# A Helical Minibinder for an MmcQ-like Protein

A phenylalanine on a loop marked the site on this target, an MmcQ-like protein from the Bacteroidota/Chlorobiota group. Nearby lay strand residues and a second loop of aromatic, polar and basic side chains.

Target sequence: MDIEQARELCLSLPQVEESFPFDDVTLVMKVAGKMFALIPLDSEKKVIALKCDPDRSEHLRMHYEGITGAFHMNKRHWNSVALDSDAPADLIARLIRHSYALVVSKLPKYIRTQPPFDGVQEEQLV

Starting minibinder, 65 residues: QEPEDYRTPYGRLYRQMRIRLDALREAGEEPDIDELIAILNPGGRFDVAALRELIEDRIRELEEQ

Backbone model:
């Protein structure tokens, strides 16, 4: 998977907005005003930082060299996922959807139960 | 040593945020989030909502230690 494919997948999800909230090289993906993905565009290593369930994060980091604790995020809840590594593209796609679903799951009930979010379910990684 | 440089405005912001929050926690002091935002964002260059989200996430991380 490359940066453009990862960006396009994020933007394909309901109500996703991209922005540069901190500088002109750190792309951030939001849903309902909350960050679910961060893509450093100037990094030599092509990575995406994604939210993940903490227990699953530990399992992923044990099994994939390309999945580590995020540097510039909470390492318990965010992984850095290398786009060109031992992590297969279909896993990275599921991790993107997982991060999105985690953020949606924390939204207020009156938002989460309305379209377009009412069909969003926690992505299963098992 | 961290593998990525703190060369970008984001990297420098995150480093300064972490240093200040970690020092407050070590001192047993409660962070004033609005004050911290003002200190970290004096020119208003950063998105305040995104910066608040980073600060709150670091506070949560420290509490989970």
């Amino acid at each position: 998977m490359d940066i453009e494919q990862a960006r396009e997948l994020c933007l394909s999800l309901p109500q996703v907005e991209e922005s540069f909230p901190f500088d002109d090289v750190t792309l951030v993906m939001k849903v309902a005003g909350k960050m679910f993905a961060l893509i450093p565009l100037d990094s030599e290593k092509k990575v995406i930082a994604l939210k993940c369930d903490p227990d699953r994060s530990e399992h992923l980091r044990m099994h994939y060299e390309g999945i580590t604790g995020a540097f510039h995020m909470n390492k318990r809840h965010w992984n850095s996922v290398a786009l060109d590594s031992d992590a297969p593209a279909d896993l990275i796609a599921r991790l993107i959807r997982h991060s999105y679903a985690l953020v949606v799951s924390k939204l207020p009930k009156y938002i989460r139960t309305q379209p377009p979010f009412d069909g969003v379910q926690e992505e299963q990684l098992v | 040593q961290e593998p990525e440089d703190y060369r970008t405005p984001y990297g420098r912001l995150y480093r300064q945020m972490r240093i200040r929050l970690d020092a407050l926690r070590e001192a047993g002091e409660e962070p004033d989030i609005d004050e911290l935002i003002a200190i970290l964002n004096p020119g208003g260059r950063f998105d305040v909502a995104a910066l608040r989200e980073l600060i709150e996430d670091r506070i949560r991380e420290l509490e989970e230690q």

All structures and binding outcomes described here came from computation, not measurement. Each round made replacements in the incumbent, the best binder up to that point.

## Round 1

Binder Asp57 to Thr lowered predicted affinity sharply. From helix 4, the aspartate side chain had hydrogen-bonded to target Asn74 and Trp78. Threonine kept the packing and backbone bond with Asn74 but lost both side-chain bonds, suggesting that these donors suited a carboxylate.

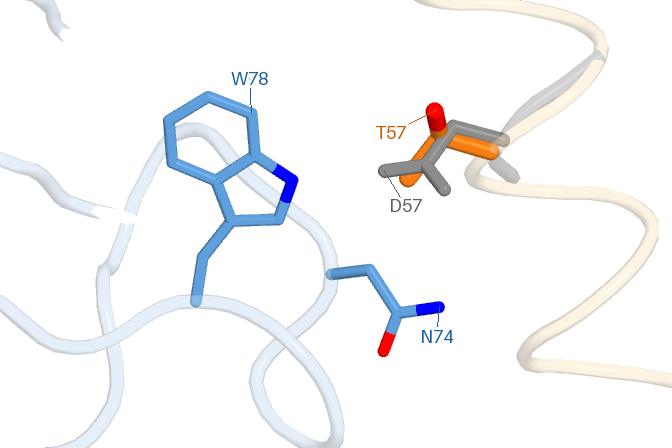
Asp57 to Thr, with the old side chain gray, the new one orange, and target Asn74 and Trp78 blue. Throughout, dashed lines are the polar contacts of just the one model drawn; a bond that most other predictions lack is treated as absent in the text.

## Round 2

With Glu4 to Thr, Asp5 to Val and Glu53 to Ile, the modelled interface deteriorated severely. Glu4 had rested on target Phe71, and Glu53 had hydrogen-bonded to the backbone of target Met35. An isoleucine side chain cannot make that bond, but the variant could not be placed reliably, leaving the cause uncertain.

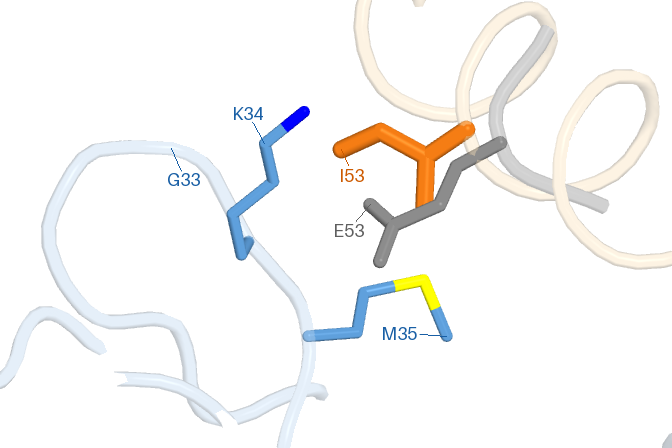
Glu53 to Ile, with target Gly33, Lys34 and Met35.

## Round 3

Tyr10 to Gln was expected to reduce affinity greatly. The tyrosine, on helix 2, had nestled against target Phe22, Thr26, Leu38 and His72. Glutamine offered hydrogen bonds to His72 but no longer reached Thr26 or Leu38. Polar contacts apparently could not substitute for the broad ring.

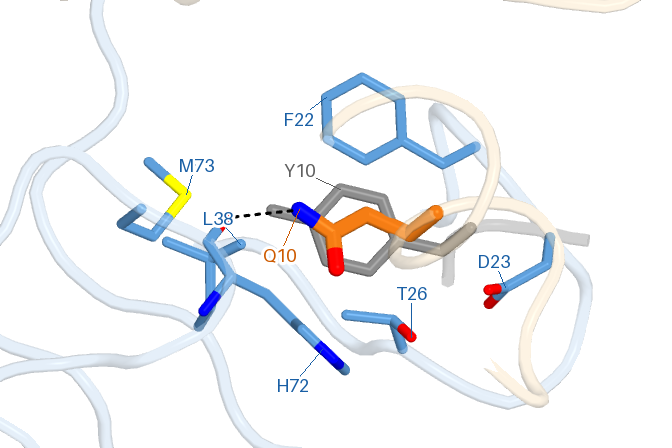
Tyr10 to Gln among target Phe22, Thr26, Leu38 and His72.

## Round 4

Tyr10 to Phe, Ala50 to Asp and Arg60 to Glu left predicted affinity about level, and the incumbent stayed. Phenylalanine preserved the ring packing but, lacking a hydroxyl, lost the bond to the backbone of target His72. Asp50 gained a salt bridge to target Lys30, while binder Asp47 let go of target Pro21. Gains and losses may have cancelled.

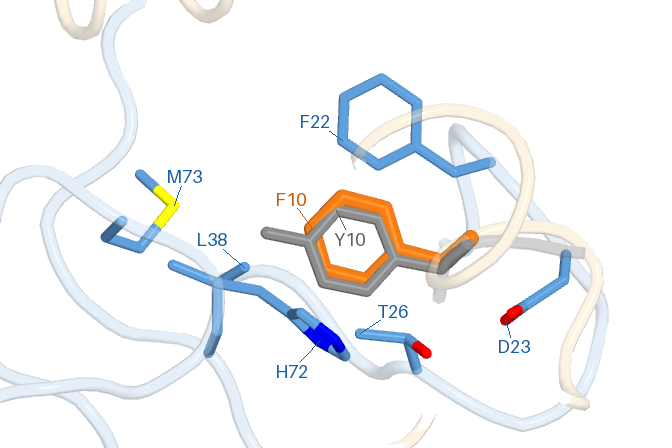
Tyr10 to Phe beside target Phe22, Thr26, Leu38 and His72.

## Round 5

Predicted affinity was lower after Glu64 to Val. Near the end of helix 4, the glutamate had formed a salt bridge with target Arg76 and a hydrogen bond with target His77. Valine merely leaned on Arg76, which suggested that this basic patch favored an acidic partner.

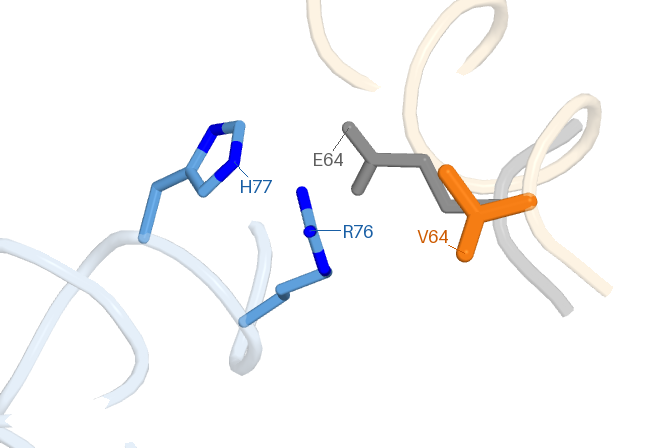
Glu64 to Val, with target Arg76 and His77.

## Round 6

Tyr10 to Met, Tyr14 to His and Leu51 to Trp made the modelled interface deteriorate badly. Met10 lost target Leu38, His14 lost target Met73, and the distant binder Glu64 disengaged. A new bond from Trp51 to the backbone of target Pro21 evidently did not compensate, though no single replacement could be blamed.

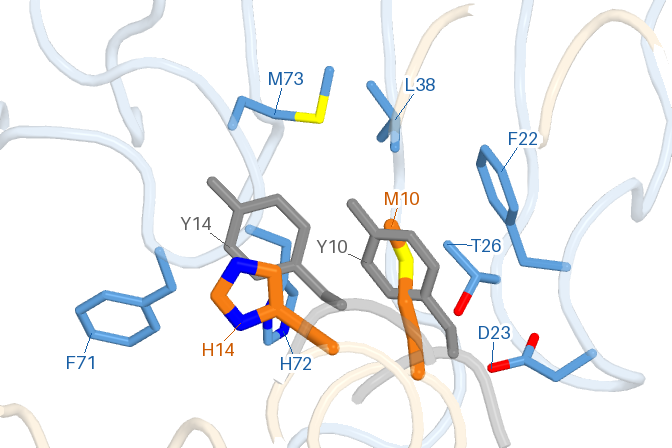
Tyr10 to Met and Tyr14 to His, with target Phe22, Leu38, His72 and Met73.

## Round 7

Tyr10 to Ile lowered predicted affinity. Isoleucine still touched target Phe22 and His72, but gave up Thr26, Leu38 and both hydrogen bonds. Hydrophobicity alone seemed insufficient, probably because a short, branched chain could not span the surface covered by a ring.

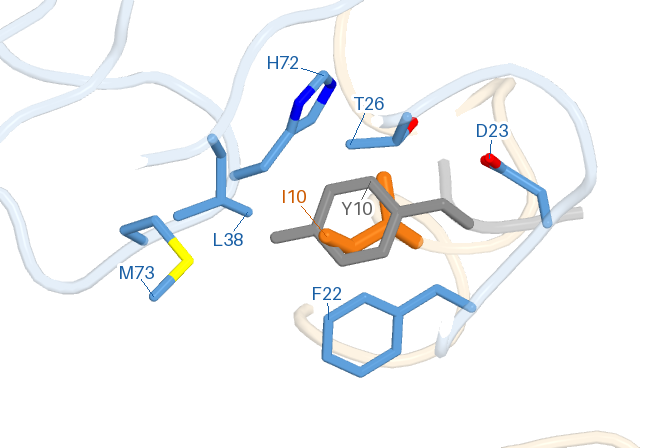
Tyr10 to Ile among target Phe22, Thr26, Leu38 and His72.

## Round 8

Together, Tyr10 to Phe, Ile39 to Ala and Arg60 to Glu scarcely changed predicted affinity and were not kept. Phenylalanine again reproduced the tyrosine's packing, implying that the ring mattered more than its hydroxyl. Position 39, on helix 3, made no lasting target contact, and Glu60 only grazed target His77, where arginine had packed.

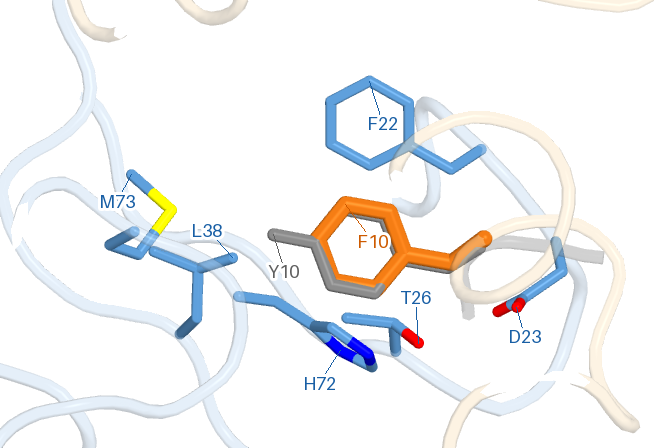
Tyr10 to Phe, with target Phe22, Leu38, His72 and Met73.

## Round 9

Asp5 to Asn, Tyr14 to Leu and Glu61 to Ile were expected to reduce affinity. Asn5 gained packing on target Phe71, but the two aliphatic replacements removed hydrogen bonds to the target backbone at Met73 and Lys75. Binder Tyr10 also lost target His72, so a looser hold on this loop was a plausible cause.

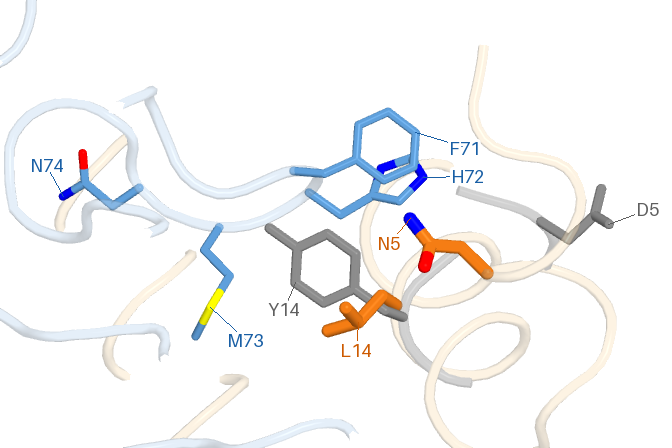
Tyr14 to Leu and Asp5 to Asn beside target Phe71, His72 and Met73.

## Round 10

After Ala50 to Arg, predicted affinity was far lower, and no dependable binding arrangement emerged. The alanine, on helix 4, had sat against target Pro21 and Phe22. Since aspartate had been tolerated there alongside other replacements, arginine's length or its positive charge near target Lys30 was the likely difficulty.

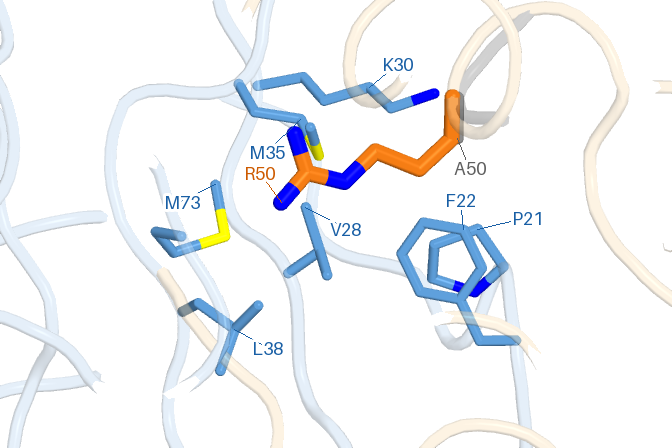
Ala50 to Arg, overlaid on the incumbent's pose, with target Pro21, Phe22 and Lys30.

## Round 11

With Tyr14 to Asn, Asp47 to Glu and Arg60 to Gln, the modelled interface improved, and this variant became the incumbent. The longer Glu47, in a binder loop, kept its backbone bond with target Pro21 and added a salt bridge to target Lys30. Gln60 hydrogen-bonded to target His77, where arginine had only packed. Asn14 retained target His72 but lost Met73, and binder Tyr10 and Asp57 also shed hydrogen bonds. The credit belonged to the three replacements jointly.

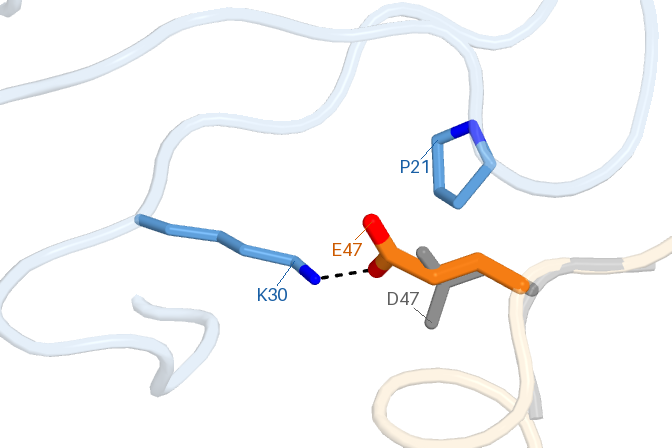
Asp47 to Glu, with target Pro21 and Lys30.

## Round 12

Asp5 to His was expected to enhance affinity and was carried forward. This helix 1 position kept its backbone hydrogen bond to target His72, while the new imidazole settled against target Phe71. Contact between the two rings plausibly supplied the gain.

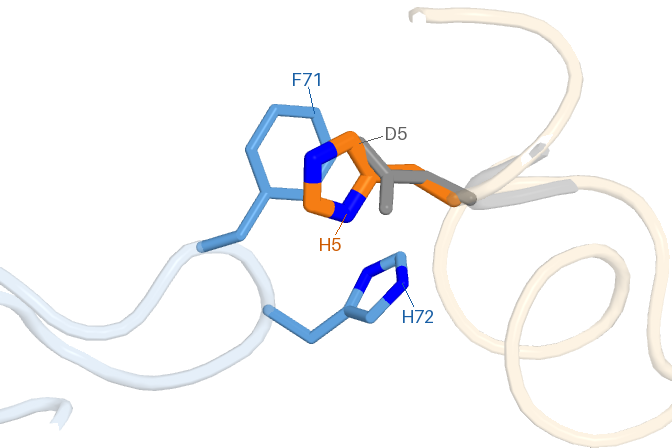
Asp5 to His beside target Phe71 and His72.

## Round 13

Glu47 to Asp left predicted affinity essentially unchanged, so glutamate stayed. Here the shorter acid also reached target Lys30 and held Pro21. Either acid seemed adequate, which cautioned against attributing the gain in round 11 to glutamate's length alone.

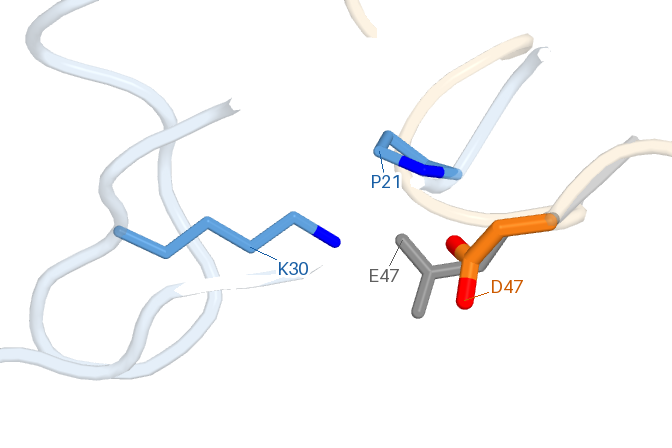
Glu47 to Asp, with target Pro21 and Lys30.

## Round 14

Glu2 to Pro, Arg20 to Leu and Glu63 to Arg made little difference to the modelled interface, and the incumbent stood. Proline lay against target Phe71 as glutamate had. The other two positions had no persistent target contact before or after, consistent with the neutral result.

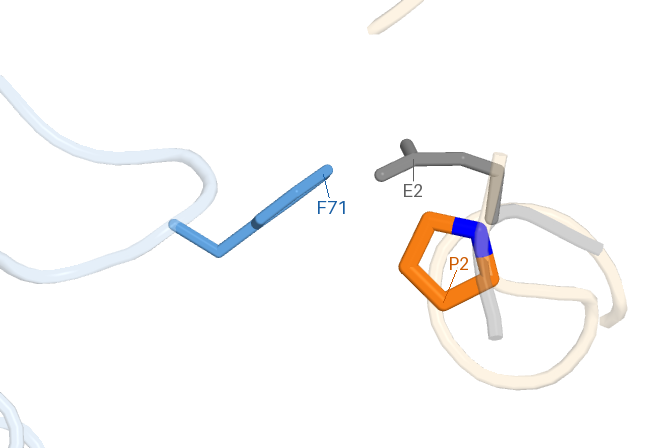
Glu2 to Pro beside target Phe71.

## Round 15

Tyr6 to Arg, Glu47 to Arg and Glu61 to Lys gave much lower predicted affinity, with no trustworthy model of the complex. On the target, Tyr6 had covered Phe71 and His72, Glu47 had paired with Lys30, and Glu61 had bonded to the Lys75 backbone. Three new positive charges may have been repelled by the site's basic residues.

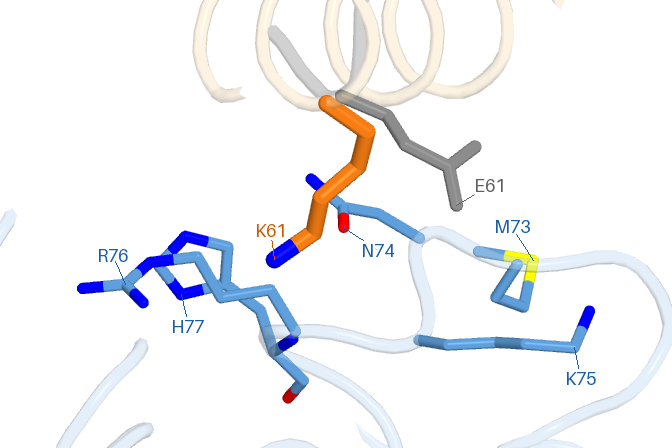
Glu61 to Lys, superimposed on the incumbent's pose, with target Asn74, Lys75 and Arg76.

## Round 16

Under Tyr10 to Trp, Leu54 to Trp and Glu64 to Tyr, the modelled interface deteriorated greatly. Trp10 added target Met73 but lost the backbone bond to target Asp23, while Trp54 bonded to the backbone of target His72. Tyr64 forfeited the salt bridge to target Arg76, and binder Leu13 left target Phe22. The bulkier rings may have shifted the helices, compounding the loss of the acid.

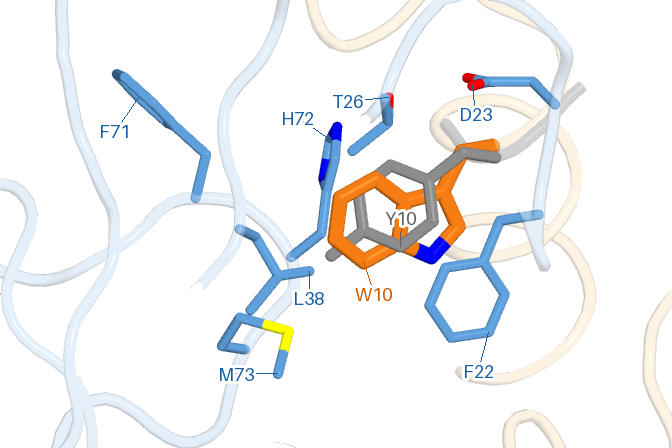
Tyr10 to Trp among target Phe22, Asp23, Leu38, His72 and Met73.

## Round 17

Glu2 to Trp, Glu47 to Asp and Glu53 to Asp were expected to reduce affinity. Trp2 lost target Phe71, and Asp47 this time missed target Lys30, although that replacement alone had been neutral. Asp53 retained the glutamate's contacts, and binder Glu56 gained a salt bridge to target Lys34. The contacts did not single out a cause.

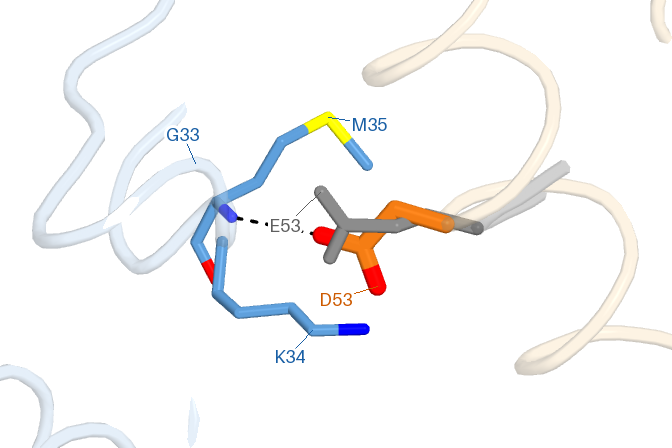
Glu53 to Asp, with target Gly33, Lys34 and Met35.

## Round 18

Following Arg7 to Lys, Leu13 to Lys and Glu53 to Met, predicted affinity fell steeply. Position 7 remained without a stable target contact. Lys13 abandoned the leucine's hydrophobic contact with target Phe22, and Met53 kept its packing but lost the bond to the backbone of target Met35. Either loss could have mattered.

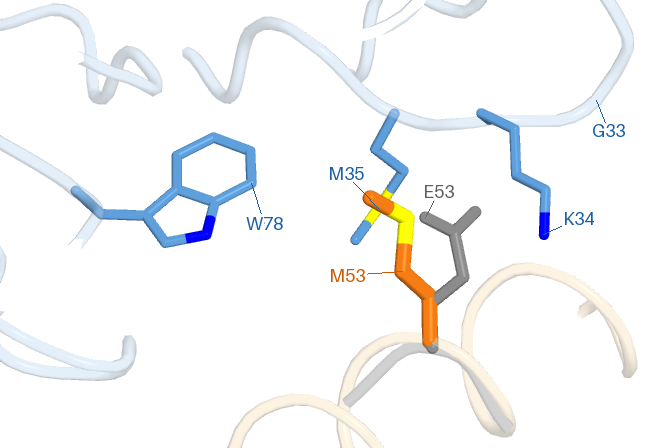
Glu53 to Met beside target Lys34, Met35 and Trp78.

## Round 19

Glu53 to Leu, Gln60 to Ala and Glu64 to Lys were expected to reduce affinity drastically, and the binder's placement became uncertain. These helix 4 replacements removed the groups that had bonded to target Met35, His77 and Arg76. Lysine near Arg76 may have added repulsion, but the effects could not be separated.

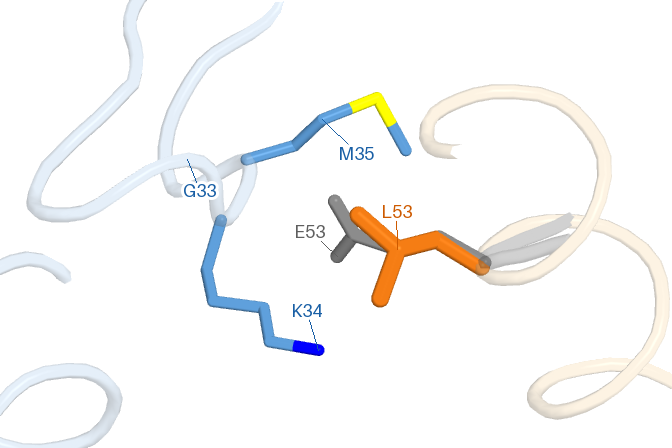
Glu53 to Leu, overlaid on the incumbent's pose, with target Gly33, Lys34 and Met35.

## What the target wanted

The best design was the incumbent from round 12, carrying Asp5 to His, Tyr14 to Asn, Asp47 to Glu and Arg60 to Gln. Its interface was confidently modelled, and its predicted affinity was far higher than the starting design's.

Final sequence: QEPEHYRTPYGRLNRQMRIRLDALREAGEEPDIDELIAILNPGGRFEVAALRELIEDRIQELEEQ

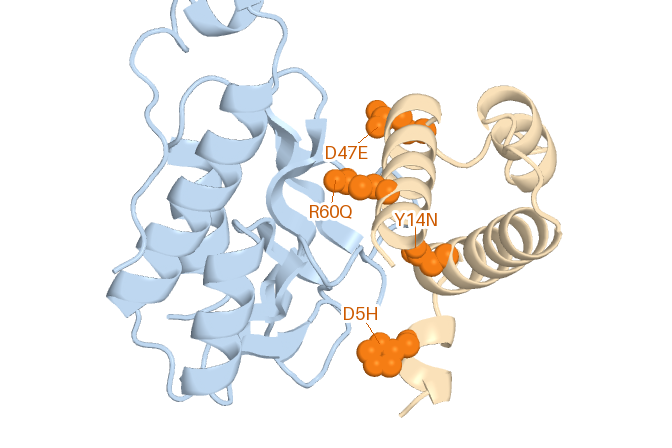
The final complex, with the target pale blue, the binder pale orange and side chains differing from the start as orange spheres.

The predictions favored a tyrosine or phenylalanine at binder position 10, spanning target Phe22, Thr26, Leu38 and His72. Binder Leu13, Phe46, Ala50 and Leu54 completed the nonpolar surround of Phe22, and histidine at position 5 added packing against target Phe71.

Around this core, the models favored acids: Asp57 for target Asn74 and Trp78, Glu64 for target Arg76 and His77, and either acid at position 47 for target Lys30. Hydrogen-bond acceptors at binder positions 53 and 61 also appeared useful, though these were changed only in combination. The replacements to avoid, by these predictions, were those that removed the ring at position 10, put arginine at position 50, or exchanged the contacting acids of helix 4 for nonpolar or positive side chains.